Researcher: A histidine on one of the target's helices sits where two helices of this 80-residue minibinder come together. The target is a protein of the translational machinery, or possibly one domain of it.

Target sequence: MSFFHAVLLIDHHTAKILQFDAKQVEIETVFEKTLHTRQHNSEVRTEHEFFTEVCNALDGITEILVVGSHMAQADFRRNIEKHHAAVAKRVVGWETVDHPTDAQLVAFARHYFAEHEREAQSPPAE

Starting binder: PSPLVRAFLARYEEVKNDPDKLRDWLDEADAEIADLDEKLMAAEEETDETIAIRRMLLVQFRKYYEAYARYRRMMAALAQ

Structure prediction before any mutation:
């Protein structure tokens, strides 16, 4: 199944991707910058490695809404504009939304995409 | 926007410095957001009314998260 929309919640330690389409199917993918193994408590990736894994999970998504703190979004934006141009072209908006529940995030993103589609179909004369 | 939504948004400035009142405001805003979402999900077609409701919902979501971030900072300061 191909998903048209995803919302990415990004902060300095985690990334959460919620994928959905017009049929309202939801898929959650979570990435942590610090990895836990059986032999160690943690392993820290570079920021670039972390963002690359996030972008790989966004492959095939038509429209992306990025949410998170202003600083985390700025860091992600700089990385994708430099290293992941295809993903950067699919980002339709950047919103500061702090610590939402999954239900709140999906609701916000769904209505955001509906308004974005309406605006694209209604030239800005007004 | 509805008179109730305008009242919620205006009242934020009055309550933002009192953590108990801000918590009450957040609960009320969350309930109003849920009501708007329910109306949009029940709608069979897009109309001028649903467009207005969606725009109100997005404004309220943005204000809700601004207020929530403020609340979290207040609670963190009180824990010190």
């Amino acid at each position: 199944m191909s998903f048209f929309h995803a919302v990415l919640l990004i902060d300095h330690h985690t990334a959460k991707i919620l994928q959905f389409d017009a049929k309202q199917v939801e898929i959650e993918t979570v990435f942590e910058k610090t990895l836990h193994t059986r032999q160690h408590n943690s392993e820290v990736r570079t920021e670039h490695e972390f963002f690359t894994e996030v972008c790989n999970a966004l492959d095939g998504i038509t429209e992306i809404l990025v949410v998170g703190s202003h600083m985390a979004q700025a860091d992600f934006r700089r990385n994708i504009e430099k290293h992941h141009a295809a993903v950067a072209k699919r980002v339709v908006g950047w919103e500061t939304v702090d610590h939402p529940t999954d239900a709140q995030l999906v609701a916000f993103a769904r209505h955001y995409f509906a308004e974005h589609e309406r605006e694209a179909q209604s030239p800005p004369a007004e | 926007p509805s008179p109730l939504v305008r009242a919620f948004l205006a009242r934020y400035e009055e309550v933002k410095n009192d953590p108990d009142k801000l918590r009450d405001w957040l609960d009320e805003a969350d309930a109003e957001i849920a009501d708007l979402d329910e109306k949009l999900m029940a709608a069979e077609e897009e109309t001028d009314e649903t467009i207005a409701i969606r725009r109100m919902l997005l404004v309220q979501f943005r204000k809700y998260y601004e207020a929530y971030a403020r609340y979290r900072r207040m609670m963190a300061a009180l824990a010190q």

What surrounds that histidine?

Modeller: Every structure and binding outcome here is a computed prediction, not a measurement. The histidine is target H111, met by D37 and L40 from binder helix 2 and by R54, L57 and L58 from helix 3. The same target helix carries Q104, A107, F108, R110, Y112, A114, E115 and R118. Further along, binder helix 3 reaches the target's strand residue E95 and its loop from V97 to P100. Each mutation is made on the template, the best design so far, which at first is the starting binder.

Researcher: What's R54V likely to do to binding?

Modeller: Likely diminish it, by a lot. Binder R54 lies against target H111, A114 and E115 and forms a salt bridge with E115, though it also sits near the like-charged R118. With valine, no reliable bound arrangement emerges. A short, uncharged side chain presumably can neither span that surface nor pair with the glutamate. The template keeps R54.

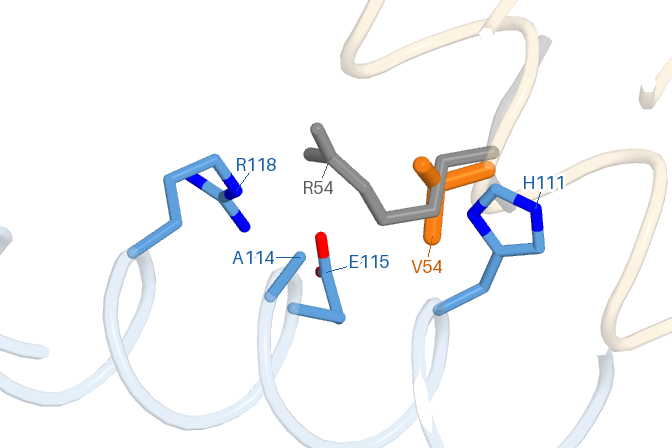
R54V overlaid on the template's pose, with the old side chain gray, the new one orange, and target H111, A114, E115 and R118 blue. The close-ups each come from a single predicted structure, whose polar contacts are dashed; some don't hold up in repeat predictions, and the text doesn't count them.

Researcher: Does the L58Y design bind more tightly or more loosely than the template?

Modeller: Far more loosely, by prediction. Binder L58, on helix 3, nestles among target F108, H111, Y112 and E115, and the tyrosine design cannot be placed on the target with confidence. Aromatic neighbours might seem to invite another ring, but I infer that tyrosine is too long and rigid for this space. L58 stays.

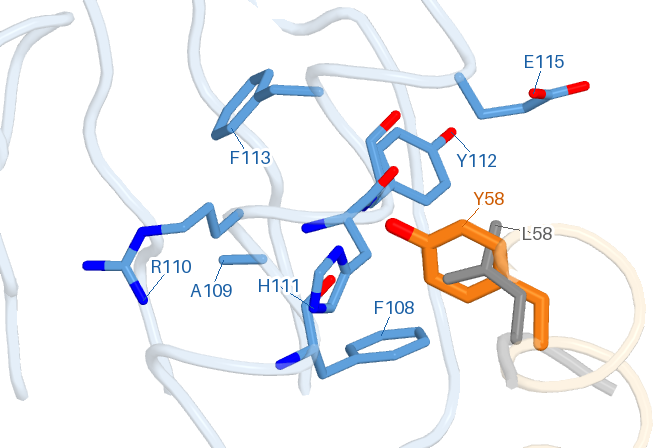
L58Y overlaid on the template's pose, with target residues including F108, H111, Y112 and E115.

Researcher: Does L40D sacrifice binding strength?

Modeller: Yes, a great deal of predicted strength. Binder L40 rests against target H111 from helix 2, while the aspartate design has no dependable pose. Aspartate can hydrogen-bond to histidine, but here it probably removes nonpolar cover from the ring and adds a charge that is costly to take out of water. The leucine is kept.

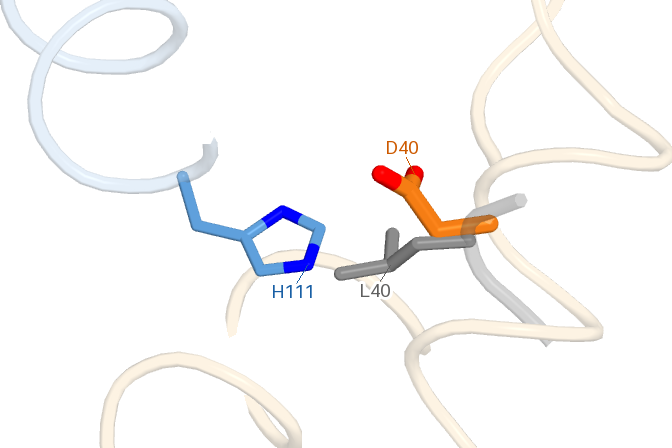
L40D overlaid on the template's pose, beside target H111.

Researcher: Is L58A an upgrade over the template for binding?

Modeller: No, it's a large predicted downgrade, and it is not adopted. Leucine reaches target F108, H111, Y112 and E115; with alanine, the complex becomes uncertain. A lone methyl group would leave much of that hollow empty. Together with the tyrosine result, this suggests that the position needs a side chain of closely matched size.

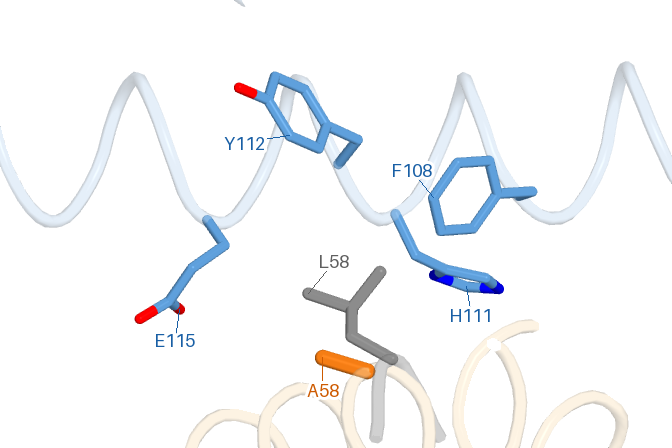
L58A overlaid on the template's pose, among target F108, H111, Y112 and E115.

Researcher: In terms of binding, is R62K an improvement or a regression?

Modeller: A severe regression, as modelled. Binder R62, on helix 3, makes a salt bridge with E95 on the target's strand. Lysine keeps the positive charge, yet gives no convincing complex. Charge alone is apparently insufficient: arginine reaches further, and its flat guanidinium group can engage both oxygens of a carboxylate. R62 remains.

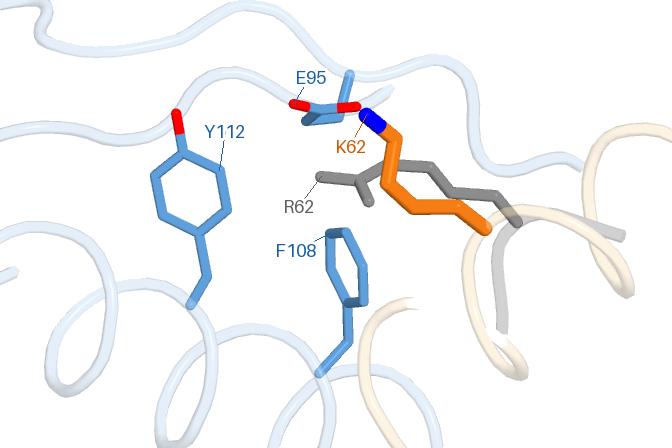
R62K with target E95, F108 and Y112.

Researcher: How does binding shift, if at all, with R54H?

Modeller: Predicted binding shifts sharply downward, so the arginine stays. R54 runs along target H111 and A114 and pairs with E115, whereas the histidine design finds no trustworthy placement. Histidine is shorter and mostly neutral at physiological pH. Like valine, it probably lacks the combination of reach and charge that suits this spot.

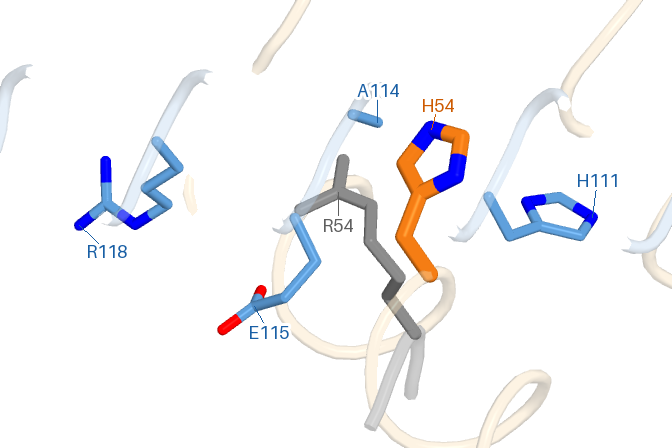
R54H with target H111, A114, E115 and R118.

Researcher: What's L57E likely to do to binding?

Modeller: Likely weaken it greatly. Binder L57 leans on target H111 from helix 3, and with glutamate the binding arrangement is unresolved. This resembles L40D, since a carboxylate replaces a nonpolar group beside the histidine and may lose its water without adequate compensation. The template is unchanged.

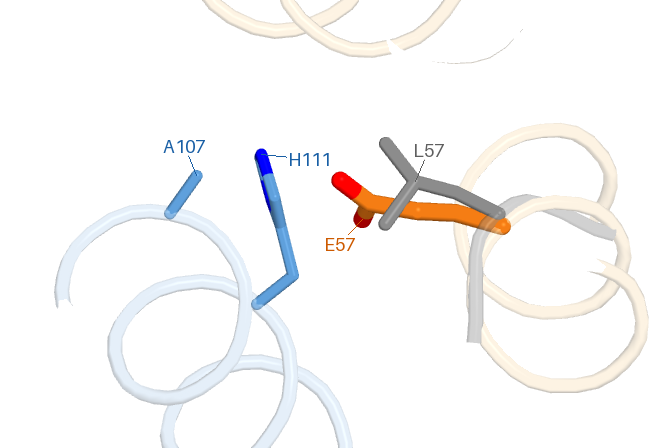
L57E overlaid on the template's pose, near target A107 and H111.

Researcher: Does the Y64N design hold the target more tightly or more loosely?

Modeller: Neither; it is predicted to bind about as well. Binder Y64, on helix 3, hydrogen-bonds to target Q104. Asparagine makes no lasting target contact, and neighbouring binder Y65 also loses its hydrogen bond and packing with Q104. Those contacts seem to add little in this template, perhaps because water can satisfy the glutamine instead. Without a gain, Y64 is retained.

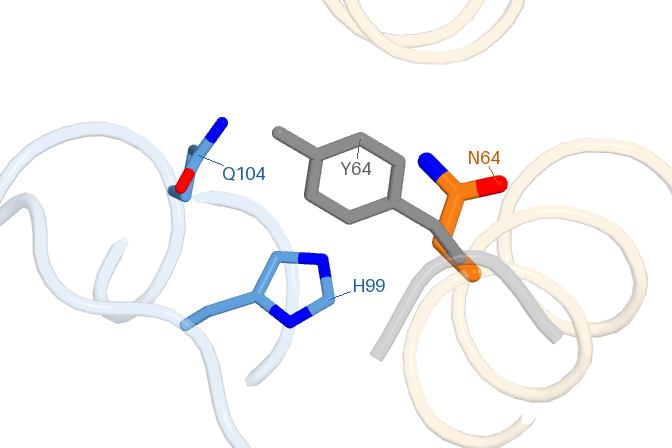
Y64N with target H99 and Q104.

Researcher: Does Y68R sacrifice binding strength?

Modeller: No, predicted strength improves greatly. Binder Y68, further along helix 3, rests against H99 in the target's loop. Arginine instead packs against target D98, forms a salt bridge with it, and hydrogen-bonds to the backbone of D98 and H99, although binder Y65 stops packing against target Q104. An acidic loop with available backbone oxygens plausibly suits a flexible, positive hydrogen-bond donor. This design becomes the template.

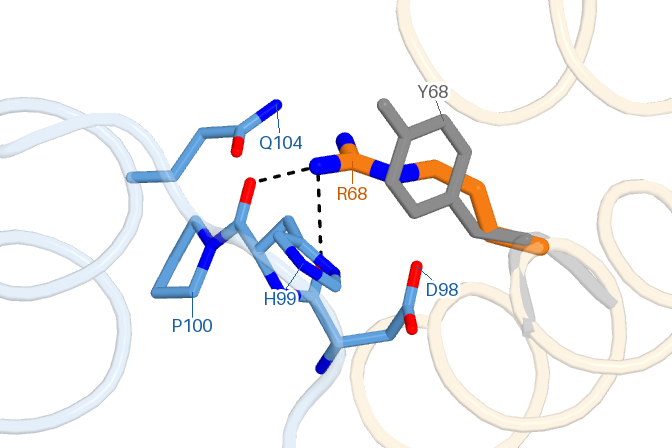
Y68R with target D98, H99, P100 and Q104.

Researcher: Is M41Y an upgrade over this new template?

Modeller: No, the prediction is a steep downgrade. Binder M41, on helix 2, lies against target R110, while tyrosine finds no stable contact. Binder Y64 and R68 gain hydrogen bonds to target Q104, but these do not compensate. Flexible methionine may mould itself to the arginine's side chain in a way that a stiff ring cannot. M41 stays.

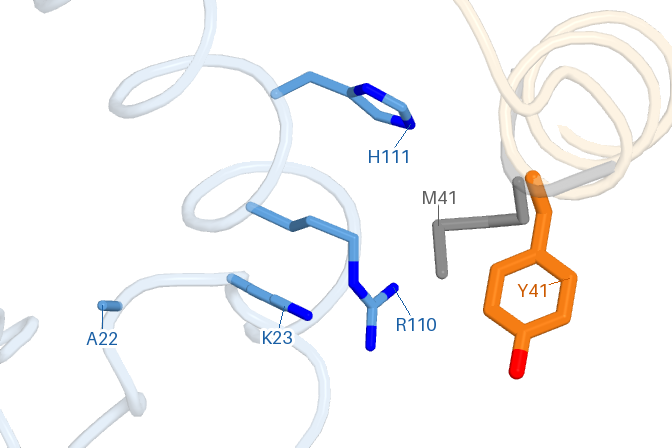
M41Y with target A22, K23, R110 and H111.

Researcher: Is D37N an improvement or a regression for binding?

Modeller: A predicted regression. Binder D37, on helix 2, hydrogen-bonds to target H111, and so does asparagine, so the contacts alone don't explain the difference. A charged carboxylate may simply be a better partner for the histidine than a neutral amide of the same shape. The template keeps D37.

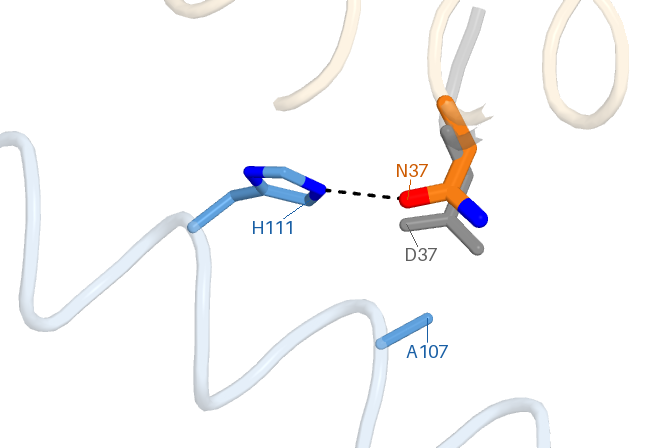
D37N with target A107 and H111.

Researcher: How does binding shift, if at all, with D30T?

Modeller: It is computed to shift downward, so D30 stays. In this template, that helix 2 aspartate only grazes target Q104. Threonine makes no persistent contact, while binder Y64 and R68 pick up hydrogen bonds to Q104. These changes don't readily account for the decline.

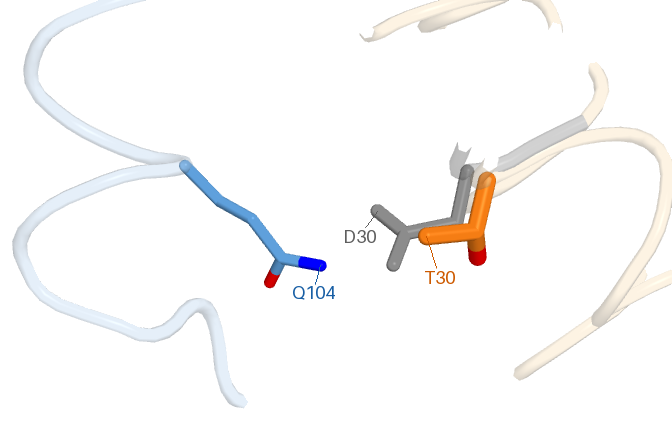
D30T with target Q104.

Researcher: What's L57T likely to do to binding?

Modeller: Likely diminish it substantially, and the mutation is dropped. Leucine lies against target H111, whereas the threonine design has no credible docked structure. Threonine is uncharged, so charge cannot be the only hazard at this position. It is smaller, more polar and less comfortable in a helix than leucine, any of which could contribute.

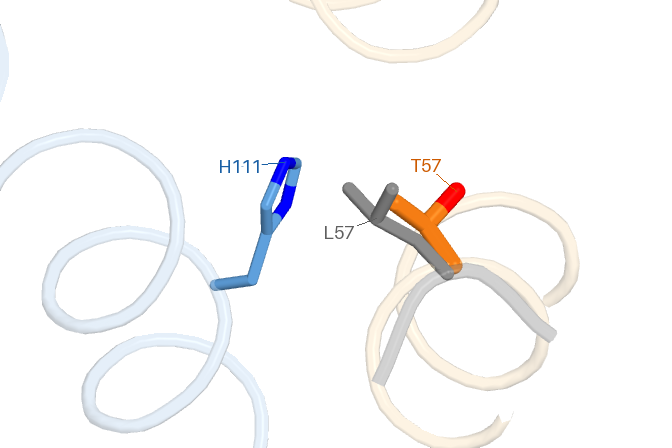
L57T with target H111.

Researcher: Does the F61W design bind more tightly or more loosely than the template?

Modeller: Much more loosely, according to the prediction. Binder F61, on helix 3, sits against target A107 and F108. Tryptophan keeps those contacts and also reaches H111, so lost contacts are not the explanation. The larger ring may fit with strain; touching more of the target need not mean fitting it better. F61 is kept.

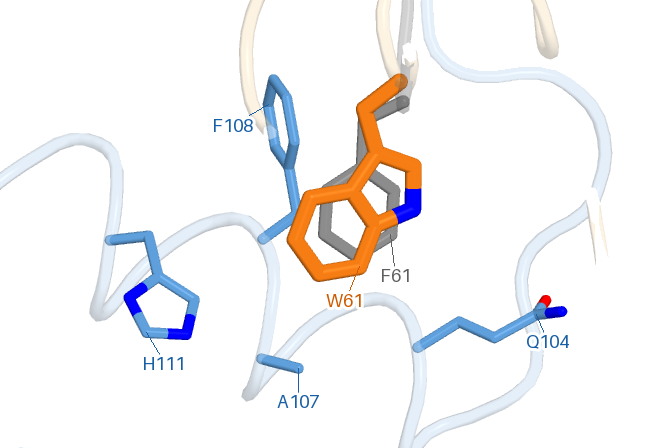
F61W with target Q104, A107, F108 and H111.

Researcher: Does L57F sacrifice binding strength?

Modeller: No, modelled strength rises by a wide margin. Where leucine meets only target H111, phenylalanine also covers A107 and F108. Binder F61 moves from target A107 to V97, and binder R54 regains its salt bridge with target E115 while coming close to R118. Binder R68 loses its salt bridge and backbone hydrogen bond with target D98. The broad nonpolar ring probably fills the space beside the histidine well enough to outweigh those losses. L57F joins Y68R in the template.

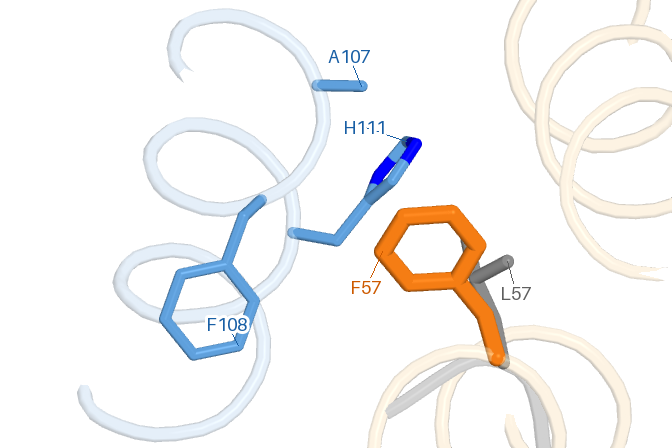
L57F with target A107, F108 and H111.

Researcher: Is Y64H an upgrade for binding?

Modeller: No, it's an expected downgrade, and Y64 stays. The tyrosine now only brushes target Q104, and histidine holds no consistent contact, which leaves the decline largely unexplained. Asparagine is about neutral here in the starting binder, so the difference could lie in either the side chain or the changed template.

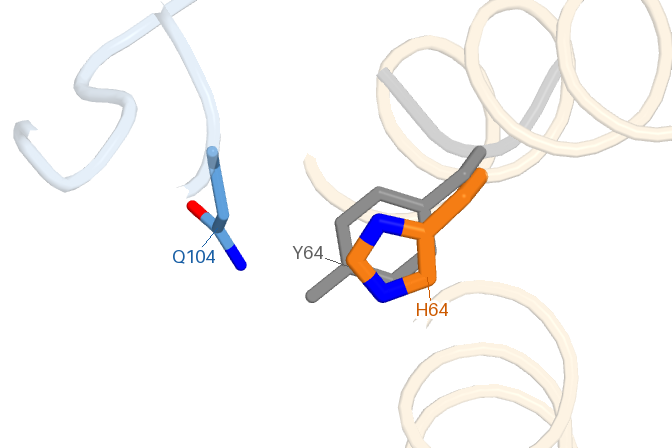
Y64H with target Q104.

Researcher: In terms of binding, is F57K an improvement or a regression?

Modeller: A major predicted regression. Phenylalanine covers target A107, F108 and H111, while the lysine design yields no well-defined complex. Glutamate, threonine and lysine all fare badly here, which suggests that this patch wants nonpolar bulk and tolerates neither sign of charge. F57 remains.

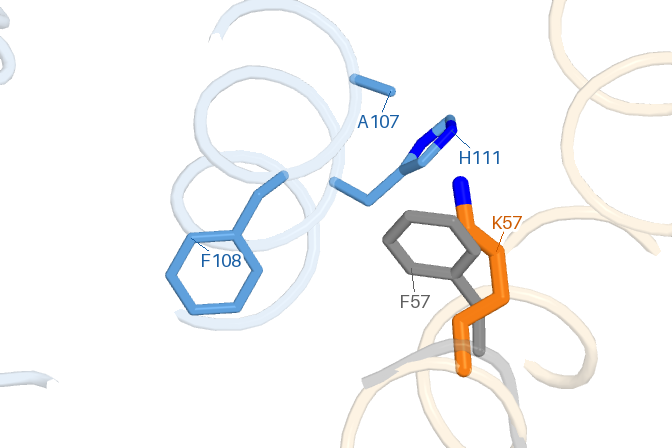
F57K overlaid on the template's pose, with target A107, F108 and H111.

Researcher: How does binding shift, if at all, with L58R?

Modeller: It shifts far downward in the prediction. Arginine keeps contact with target E115 and forms a salt bridge to it, but gives up leucine's packing against F108, H111 and Y112. Binder R54 loses its own bridge to E115 and hydrogen-bonds to H111 instead, while binder loop residue E46 pairs with target R118. The new polar contacts apparently cannot replace a snug nonpolar fit, so L58 stays.

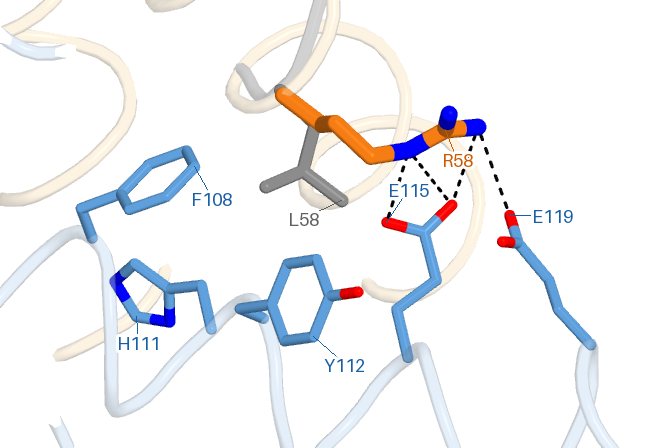
L58R with target F108, H111, Y112, E115 and E119.

Researcher: Which design comes out best overall?

Modeller: The one carrying L57F and Y68R. It is predicted to bind far better than the starting binder, and its interface is modelled with confidence.

Its sequence is: PSPLVRAFLARYEEVKNDPDKLRDWLDEADAEIADLDEKLMAAEEETDETIAIRRMFLVQFRKYYEARARYRRMMAALAQ

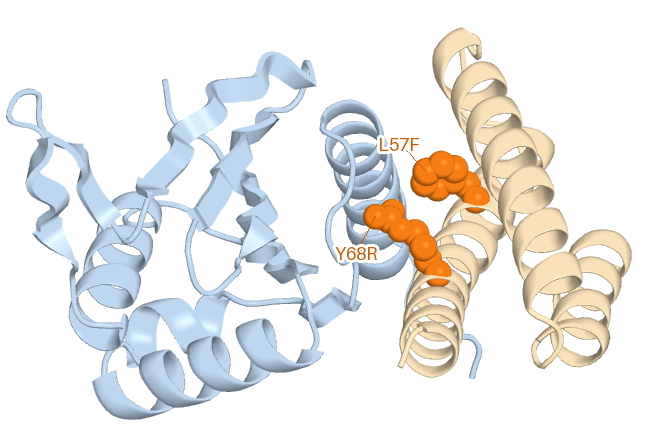
The whole final complex, with the target pale blue, the binder pale orange, and the side chains from L57F and Y68R as orange spheres.

Researcher: What does this target want from a binder?

Modeller: The predictions favor a closely fitted nonpolar core around target H111 and F108. On the binder, that means phenylalanine at 57 and 61 and leucine at 40 and 58, flanked by M41 against target R110 and I51 against target R118. Binder Y65 covers the target's V97, D98 and P100 and hydrogen-bonds to Q104, though I51 and Y65 are not varied here.

Around that core, they favor particular charged side chains on the binder: aspartate at 37 for target H111, and arginine at 54 for E115, at 62 for E95 and at 68 for the loop, where the best design keeps a hydrogen bond to the backbone of H99. Binder R55 also pairs with E115.

They disfavor charge at binder positions 40, 57 and 58, smaller side chains at 57 and 58, and bulkier rings at 41, 58 and 61. Lightly engaged residues such as D30 and Y64 are not necessarily free to change, and even close substitutes, such as lysine for R62 or asparagine for D37, lower predicted binding.